Mutating a nanobody against a clostridial FMN-binding protein

The target is an FMN-binding protein from Clostridium, or possibly one domain of it: MIHNVKLSHLNDGVYSGEYKSGRWTNSVNVNIKDHKITKIHIVKDVIIKKDDVREKLFKKVIEKQNIDVDAISGATVTSKAYLKSIENALKK

The starting binder is a 125-residue nanobody: EVQLLESGGGLVQPGGSLRLSCAASGRTSSIVPMGWFRQAPGKGREFVATIYWSTGITYYGDSVKGRFTISRDNSKNTAYLQMNSLRAEDTAVYYCAADESYLLDVDDSSLYDYWGQGTQVTVSS

Predicted starting complex, target first:
């Protein structure tokens, strides 16, 4: 389940998050500046990558400035795993 | 760490062509975008072009669209900038830049962590 993240409450910094789910385990660093996501960096990627799912998904997140985005077609589980890691980074 | 080394700069007449190379070394598997900025005397850094390593998707600054082409050779960990129809206004030090992250704005030089030392391109009659 993916929850909304309130960027307006986040100070500038680099936020780390992980989602543990077997082969979909992944971790990210997310840069925040002036209450915006400026970078998303994969620290540990999923074991089986599918097409350019990561780049397409991170583009959606950055363009919307929110994790409430549609999954990449054909990669729903992987998309949700990435979104959960981003959520975990930003909810702390 | 990623290290970047530019080459291919030089002196060329208006209308001419040059090809710049940026060779990456170190942790090259971590590169996500790789591209070029340029700086003319007395000016800030201007975005030229960026390529995303995985997808090959490219972005260009408005002043170079249609004249410059960015490309990559993954086997050599090298990005190329083919510069055609060069103008005096293209005179600058060209810097290769790269980062390990997907970026909000590829044209924002402050978002790139890795930089080369620059190569001079001079366009004069």
């Amino acid at each position: 389940m993916i929850h909304n993240v309130k960027l307006s409450h986040l100070n500038d910094g680099v936020y780390s998050g992980e989602y543990k789910s077997g082969r979909w385990t992944n971790s990210v660093n997310v840069n925040i500046k002036d209450h915006k996501i400026t970078k998303i960096h994969i620290v540990k990627d999923v074991i089986i990558k599918k097409d350019d799912v990561r780049e397409k998904l991170f583009k959606k997140v950055i363009e919307k400035q929110n994790i409430d985005v549609d999954a990449i077609s054909g990669a729903t589980v992987t998309s949700k795993a990435y979104l959960k890691s981003i959520e975990n980074a930003l909810k702390k | 760490e990623v290290q970047l080394l530019e080459s291919g700069g030089g002196l060329v007449q208006p209308g001419g062509s040059l090809r710049l190379s940026c060779a990456a070394s170190g942790r090259t598997s971590s590169i996500v975008p790789m591209g070029w900025f340029r700086q003319a005397p007395g000016k800030g850094r201007e975005f030229v072009a960026t390529i995303y390593w995985s997808t090959g998707i490219t972005y260009y600054g408005d002043s170079v669209k249609g004249r410059f082409t960015i490309s990559r050779d993954n086997s050599k960990n090298t990005a190329y900038l083919q510069m055609n129809s060069l103008r005096a206004e293209d005179t600058a030090v060209y810097y290769c830049a790269a980062d390990e992250s997907y970026l909000l704005d590829v044209d924002d030089s402050s978002l790139y962590d890795y930089w080369g030392q620059g190569t001079q391109v001079t366009v004069s009659s």

The site combines strand residues K36 to H41 of the target with helical residues D51, D52, R54, E55, F58 and I62, and the loop residue Q65. The nanobody's CDR3 loop lies along the strand, while CDR2 meets the acidic residues on the helical side. Numbering runs sequentially along each chain and follows no antibody scheme.

All structures and binding changes here are computed, not measured. Each round mutates the baseline, the best design so far, and is judged against it.

Round 1 is T55S in CDR2. The binder's T55 rests against the target's D52 and E55 and hydrogen-bonds to E55. Predicted affinity is about the same, and the baseline stays. Serine keeps the hydrogen bond but gives up the packing, which suggests that threonine's extra methyl group adds little.

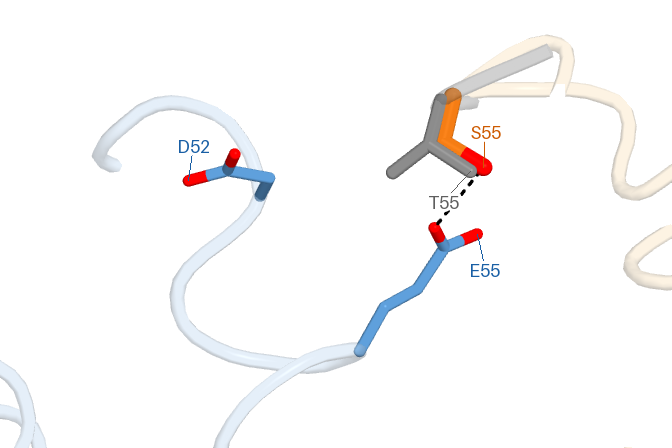
T55S beside the target's D52 and E55, with the old side chain in gray, the new one in orange and target residues in blue. In every panel, a dashed line is a polar contact in that particular model; a bond that most other predictions lack is treated as absent in the text.

Round 2 tries L103E in CDR3, where the leucine lies against the target's K39. The result is a large predicted loss. The model cannot place this variant reliably, so there are no new contacts to read. Glutamate might seem a natural partner for lysine, but lysine also has a long hydrocarbon stem, and leucine may suit that part better.

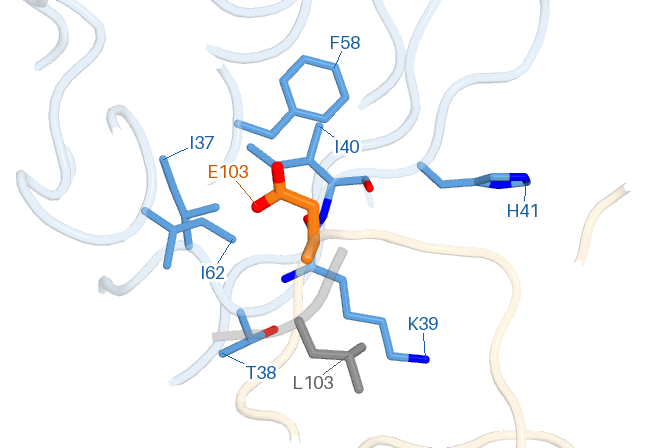
L103E laid onto the baseline's pose, with the target's I37 to H41, F58 and I62.

Round 3 moves one residue along, to L104K. This leucine touches the target's T38 and I62, and its backbone hydrogen-bonds to the backbone of T38. The variant is expected to be a stronger binder and becomes the baseline. Lysine makes the same contacts, so they don't explain the gain. Its stem may stand in for leucine while its charged tip is more comfortable in water.

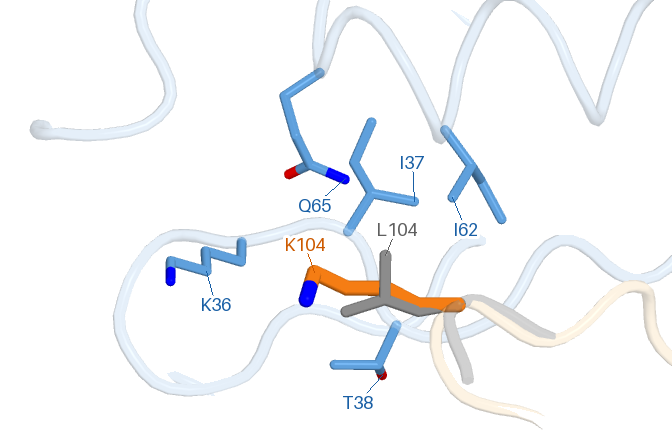
L104K with the target's K36, I37, T38, I62 and Q65.

In round 4 the mutation is L111T, at a CDR3 residue that leans on the target's K39 and hydrogen-bonds to it through the backbone. Predicted binding hardly moves, and leucine stays. Threonine keeps the hydrogen bond without the packing, and the binder's S54 loses contact with the target's E55. The full leucine side chain appears unnecessary.

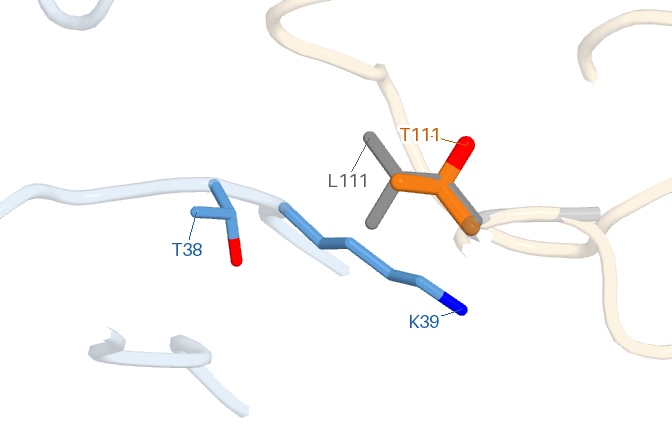
L111T next to the target's T38 and K39.

Round 5 makes E100Y in CDR3, replacing a glutamate that sits against the target's H41. There is no real predicted change, so the mutation is dropped. Tyrosine sits against H41 too. With an acid and an aromatic ring doing equally well, this contact seems undemanding.

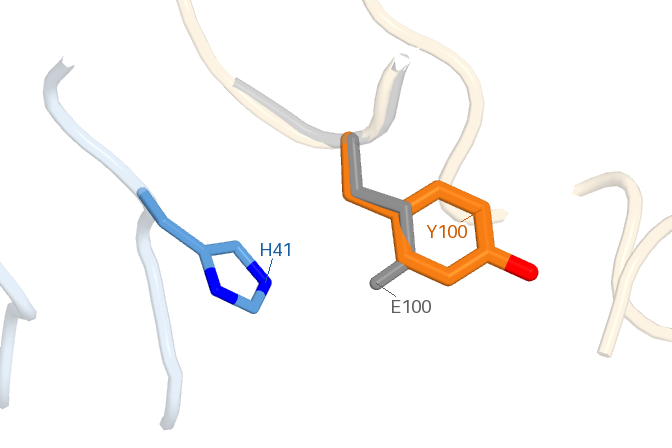
E100Y beside the target's H41.

Round 6 is D99N. The binder's D99, in CDR3, forms a salt bridge with the target's K39. Predicted affinity is far lower, and no trustworthy bound arrangement emerges. Asparagine is nearly the same size and shape as aspartate but is neutral, which points to the negative charge as the thing that matters.

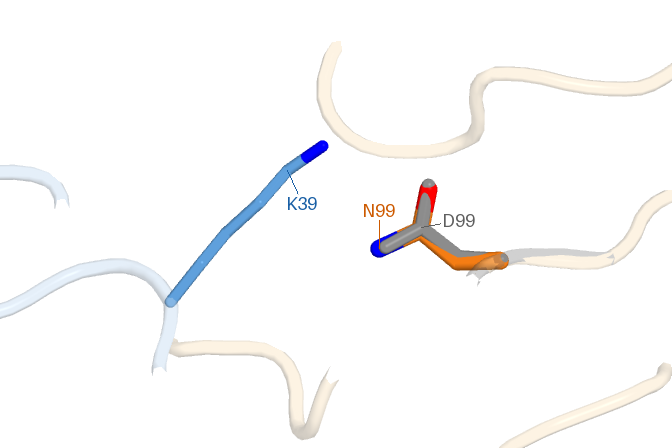
D99N laid onto the baseline's pose, near the target's K39.

Round 7 returns to CDR2 with S54R. The serine touches the target's E55 and hydrogen-bonds to it through the backbone. This design is expected to be a weaker binder and is set aside. The arginine reaches the target's D51, resting on it and forming a salt bridge, but it also comes close to the target's own R54. Repulsion between the positive charges may outweigh the new pairing.

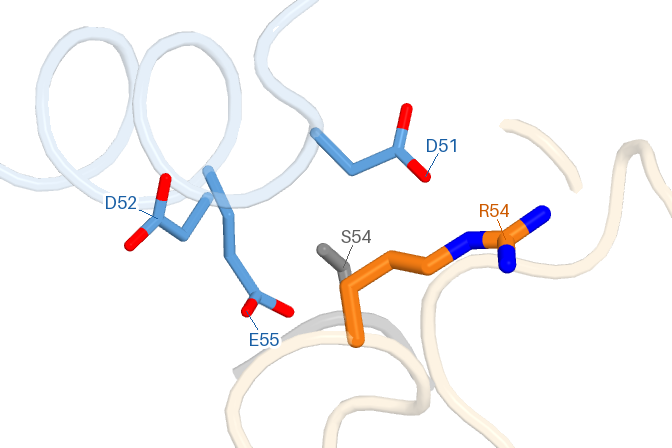
S54R with the target's D51, D52 and E55.

Round 8 tests K104W. The baseline's lysine lies against the target's T38 and I62 and shares a backbone hydrogen bond with T38. A large predicted loss follows. Tryptophan keeps those contacts and adds the target's K36, while the binder's Y102 gains a hydrogen bond to the target's R54 and touches E55. In CDR2, however, S54 comes away from the target's E55 and T55 loses its backbone hydrogen bond to it. The bulky ring may shift how the nanobody sits, though similar CDR2 contacts vanish harmlessly in round 4, so they are an incomplete explanation.

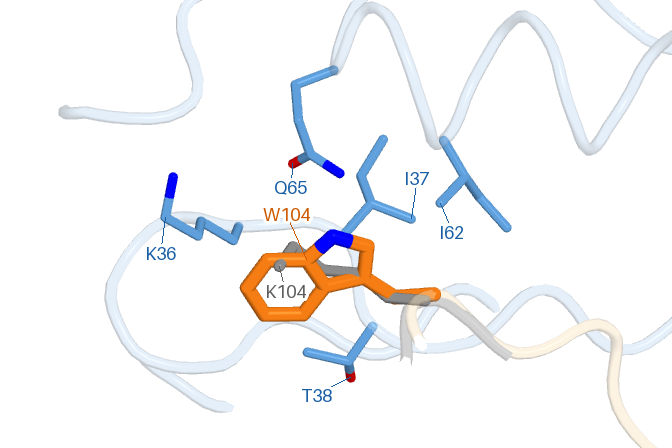
K104W among the target's K36, I37, T38, I62 and Q65.

Round 9 is D113S, at another CDR3 aspartate that forms a salt bridge with the target's K39. Predicted affinity holds about level, and the baseline is unchanged. Serine only grazes K39. Elsewhere, the binder's Y102 trades the target's K59 for R54 and E55, and the binder's S54 leaves E55. Set beside D99N, this suggests that salt bridges to the same lysine can differ greatly in value.

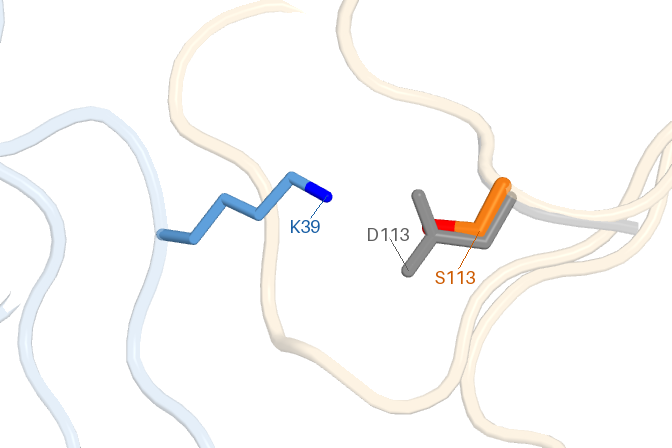
D113S near the target's K39.

Round 10 brings I57N in CDR2, where the isoleucine touches the target's K59. This is a predicted gain, and it is carried forward along with L104K. Asparagine lies against the target's E55 and hydrogen-bonds to it. The binder's Y102 also picks up contact with E55, while S54 loses its hold on that glutamate and T55 loses its backbone hydrogen bond to it. An amide can donate a hydrogen bond to a carboxylate, as isoleucine's side chain cannot, and that probably suits this polar patch.

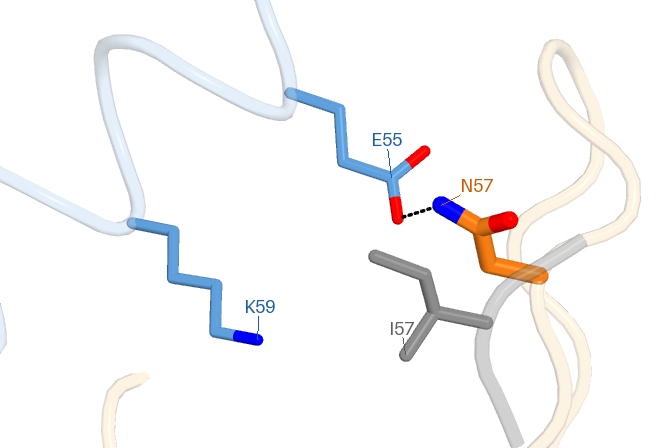
I57N with the target's E55 and K59.

Round 11 tries L103Y, exchanging the leucine that rests on the target's K39 for an aromatic residue. The variant is expected to be a much weaker binder. Its position on the target is too uncertain to interpret. Tyrosine offers plenty of nonpolar surface, so the trouble may lie in its size, its flat shape or its hydroxyl.

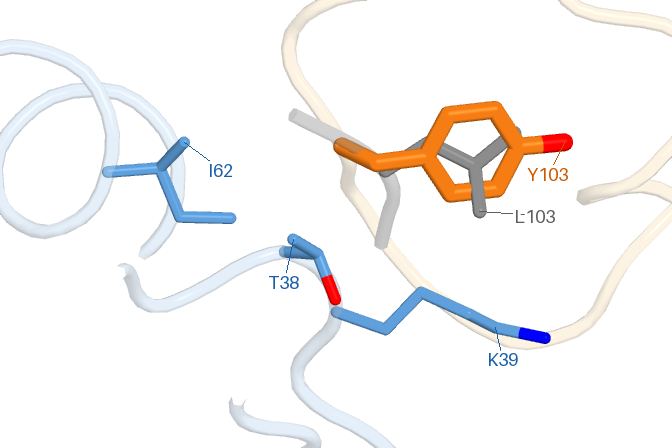
L103Y with the target's T38, K39 and I62.

Round 12 is L111G, removing the side chain from a residue that meets the target's K39 through packing and a backbone hydrogen bond. Predicted affinity is much lower, and the model finds no convincing placement. Since threonine is tolerated here, the loss of leucine alone is an unlikely cause. Glycine may make the loop too flexible to hold its backbone toward K39.

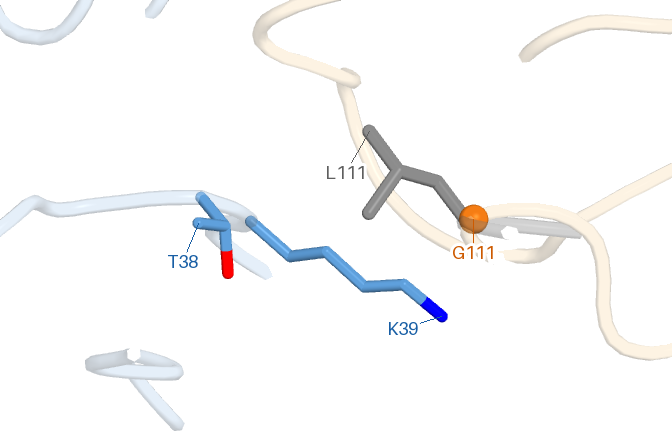
L111G next to the target's T38 and K39.

In round 13, L103N replaces the leucine against the target's K39 with a polar residue of similar size. The predicted loss is large, and the complex has no dependable geometry to inspect. Asparagine is neither charged nor bulky, so leucine's hydrophobic character seems to count as well as its fit.

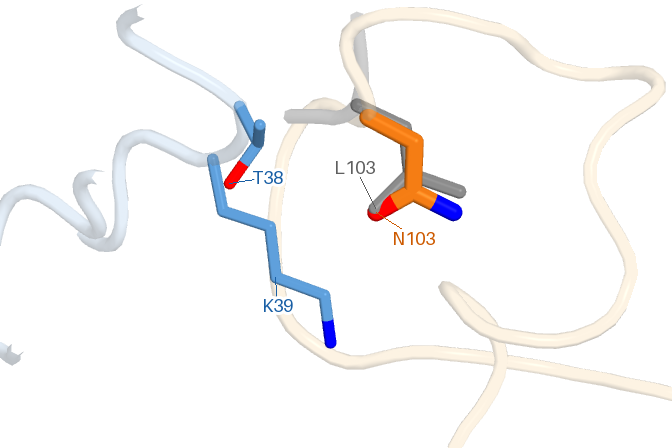
L103N beside the target's T38 and K39.

Round 14 makes S54N. In the current baseline, this CDR2 serine touches the target's D51. Binding is predicted to be essentially unchanged, so serine remains. Asparagine touches D51 as well, while the binder's N57 stops packing against the target's E55. A slightly larger polar group seems to offer no net benefit.

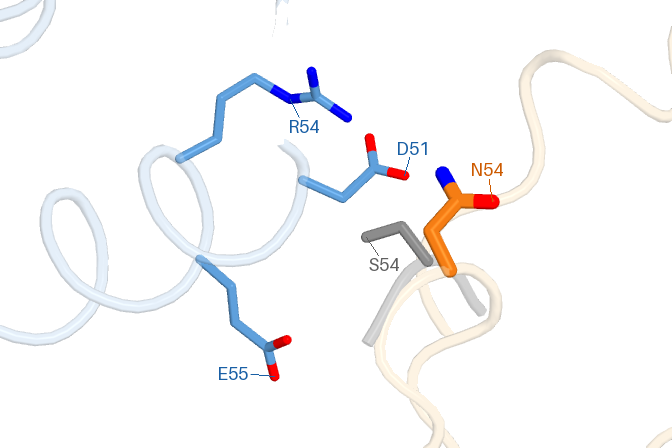
S54N with the target's D51, R54 and E55.

Round 15 tries S54P at the same serine beside the target's D51. Predicted affinity is neither higher nor lower to any real degree, and the baseline stands. Proline keeps the D51 contact, and the binder's Y59 gains a hydrogen bond to the target's E55. The loop apparently accepts a restricted backbone here and does not need the serine hydroxyl.

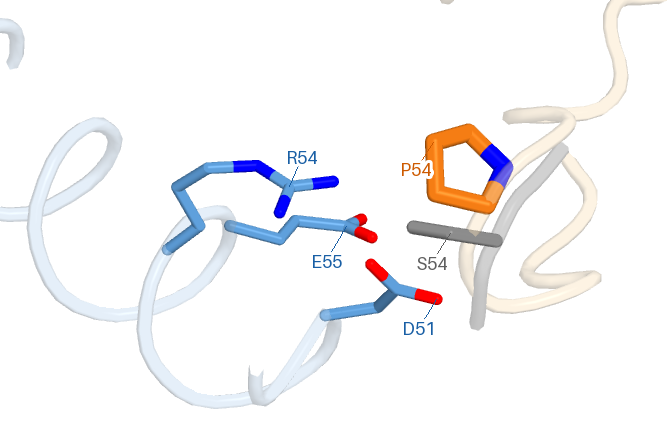
S54P with the target's D51, R54 and E55.

Round 16 is L103S, putting a small residue in place of the leucine on the target's K39. The outcome is a predicted loss. Serine makes only glancing contact with the target's T38, K39 and I62. Its neighbor K104 loses its packing and backbone hydrogen bond with T38 and touches the target's E63 instead. The binder's T55 also stops packing against the target's E55, though the binder's Y59 gains a hydrogen bond there. Leucine may therefore help seat this stretch of CDR3 on the strand, a job that none of its tested replacements seems to do as well.

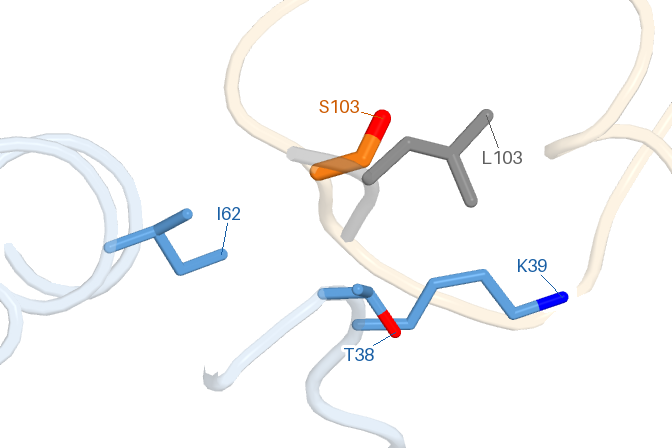
L103S with the target's T38, K39 and I62.

Round 17 tests S54Y, again at the serine touching the target's D51. The variant is expected to be a stronger binder and takes over as the baseline. Tyrosine also rests on D51, with no new partner to account for the gain. Its broad ring may cover that spot better than serine, asparagine or proline, without bringing arginine's positive charge near the target's R54.

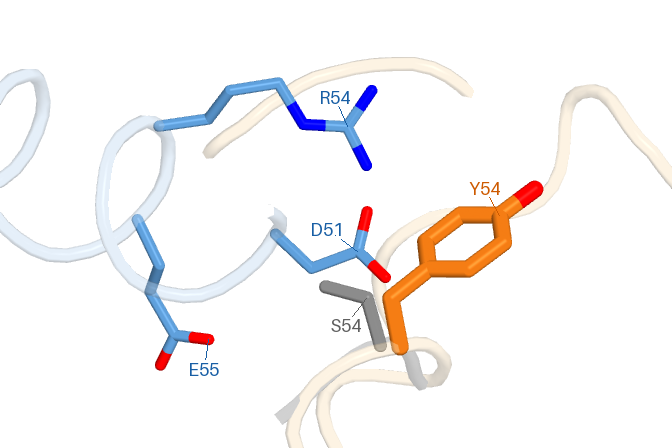
S54Y with the target's D51, R54 and E55.

Round 18 is D99G, at the aspartate that lies against the target's K39 and forms a salt bridge with it. Predicted affinity is far lower, and the aspartate is kept. Glycine makes no consistent contact with the target. In CDR2, Y54 gains a hydrogen bond to the target's R54 and T55 regains its backbone hydrogen bond to the target's E55, while N57 loses its bond to E55. As with D99N, losing the negative charge beside K39 is the likely cause.

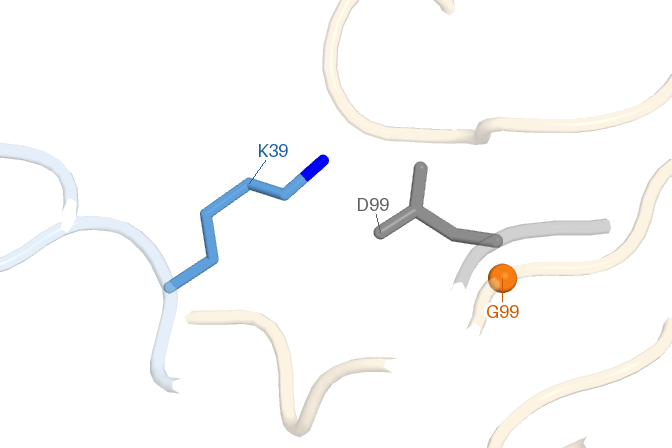
D99G near the target's K39.

The best design overall is S54Y + I57N + L104K. It is expected to be a much stronger binder than the starting nanobody, though its modelled interface is only moderately certain.

Its sequence is: EVQLLESGGGLVQPGGSLRLSCAASGRTSSIVPMGWFRQAPGKGREFVATIYWYTGNTYYGDSVKGRFTISRDNSKNTAYLQMNSLRAEDTAVYYCAADESYLKDVDDSSLYDYWGQGTQVTVSS

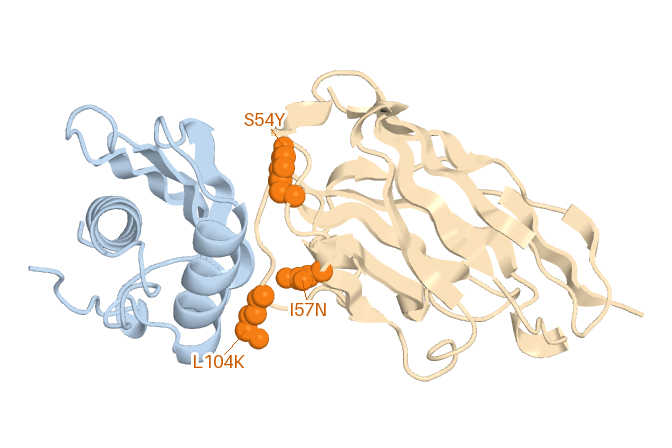
The final complex, with the target in pale blue, the binder in pale orange and the side chains that differ from the start as orange spheres.

The predictions favor a binder built around the target's K39, with aspartate at binder position 99 to pair with its charge and leucine at 103 to lie against it. Position 111 offers that lysine a backbone hydrogen bond and works with leucine or threonine. The binder's Y102 and K104 pair their backbones with the target's I40 and T38, and lysine is the best of the side chains tried at 104. Y102 also touches the target's R54, E55 and F58, but its side chain is untested. Positions 100 and 113 look more forgiving.

On the helical side, the predictions favor neutral residues with polar groups: tyrosine at binder position 54 against the target's D51, and threonine or serine at 55 and asparagine at 57 to hydrogen-bond with the target's E55. They argue against removing the charge at binder position 99, making 103 polar, charged or aromatic, and placing tryptophan at 104, glycine at 111 or arginine at 54.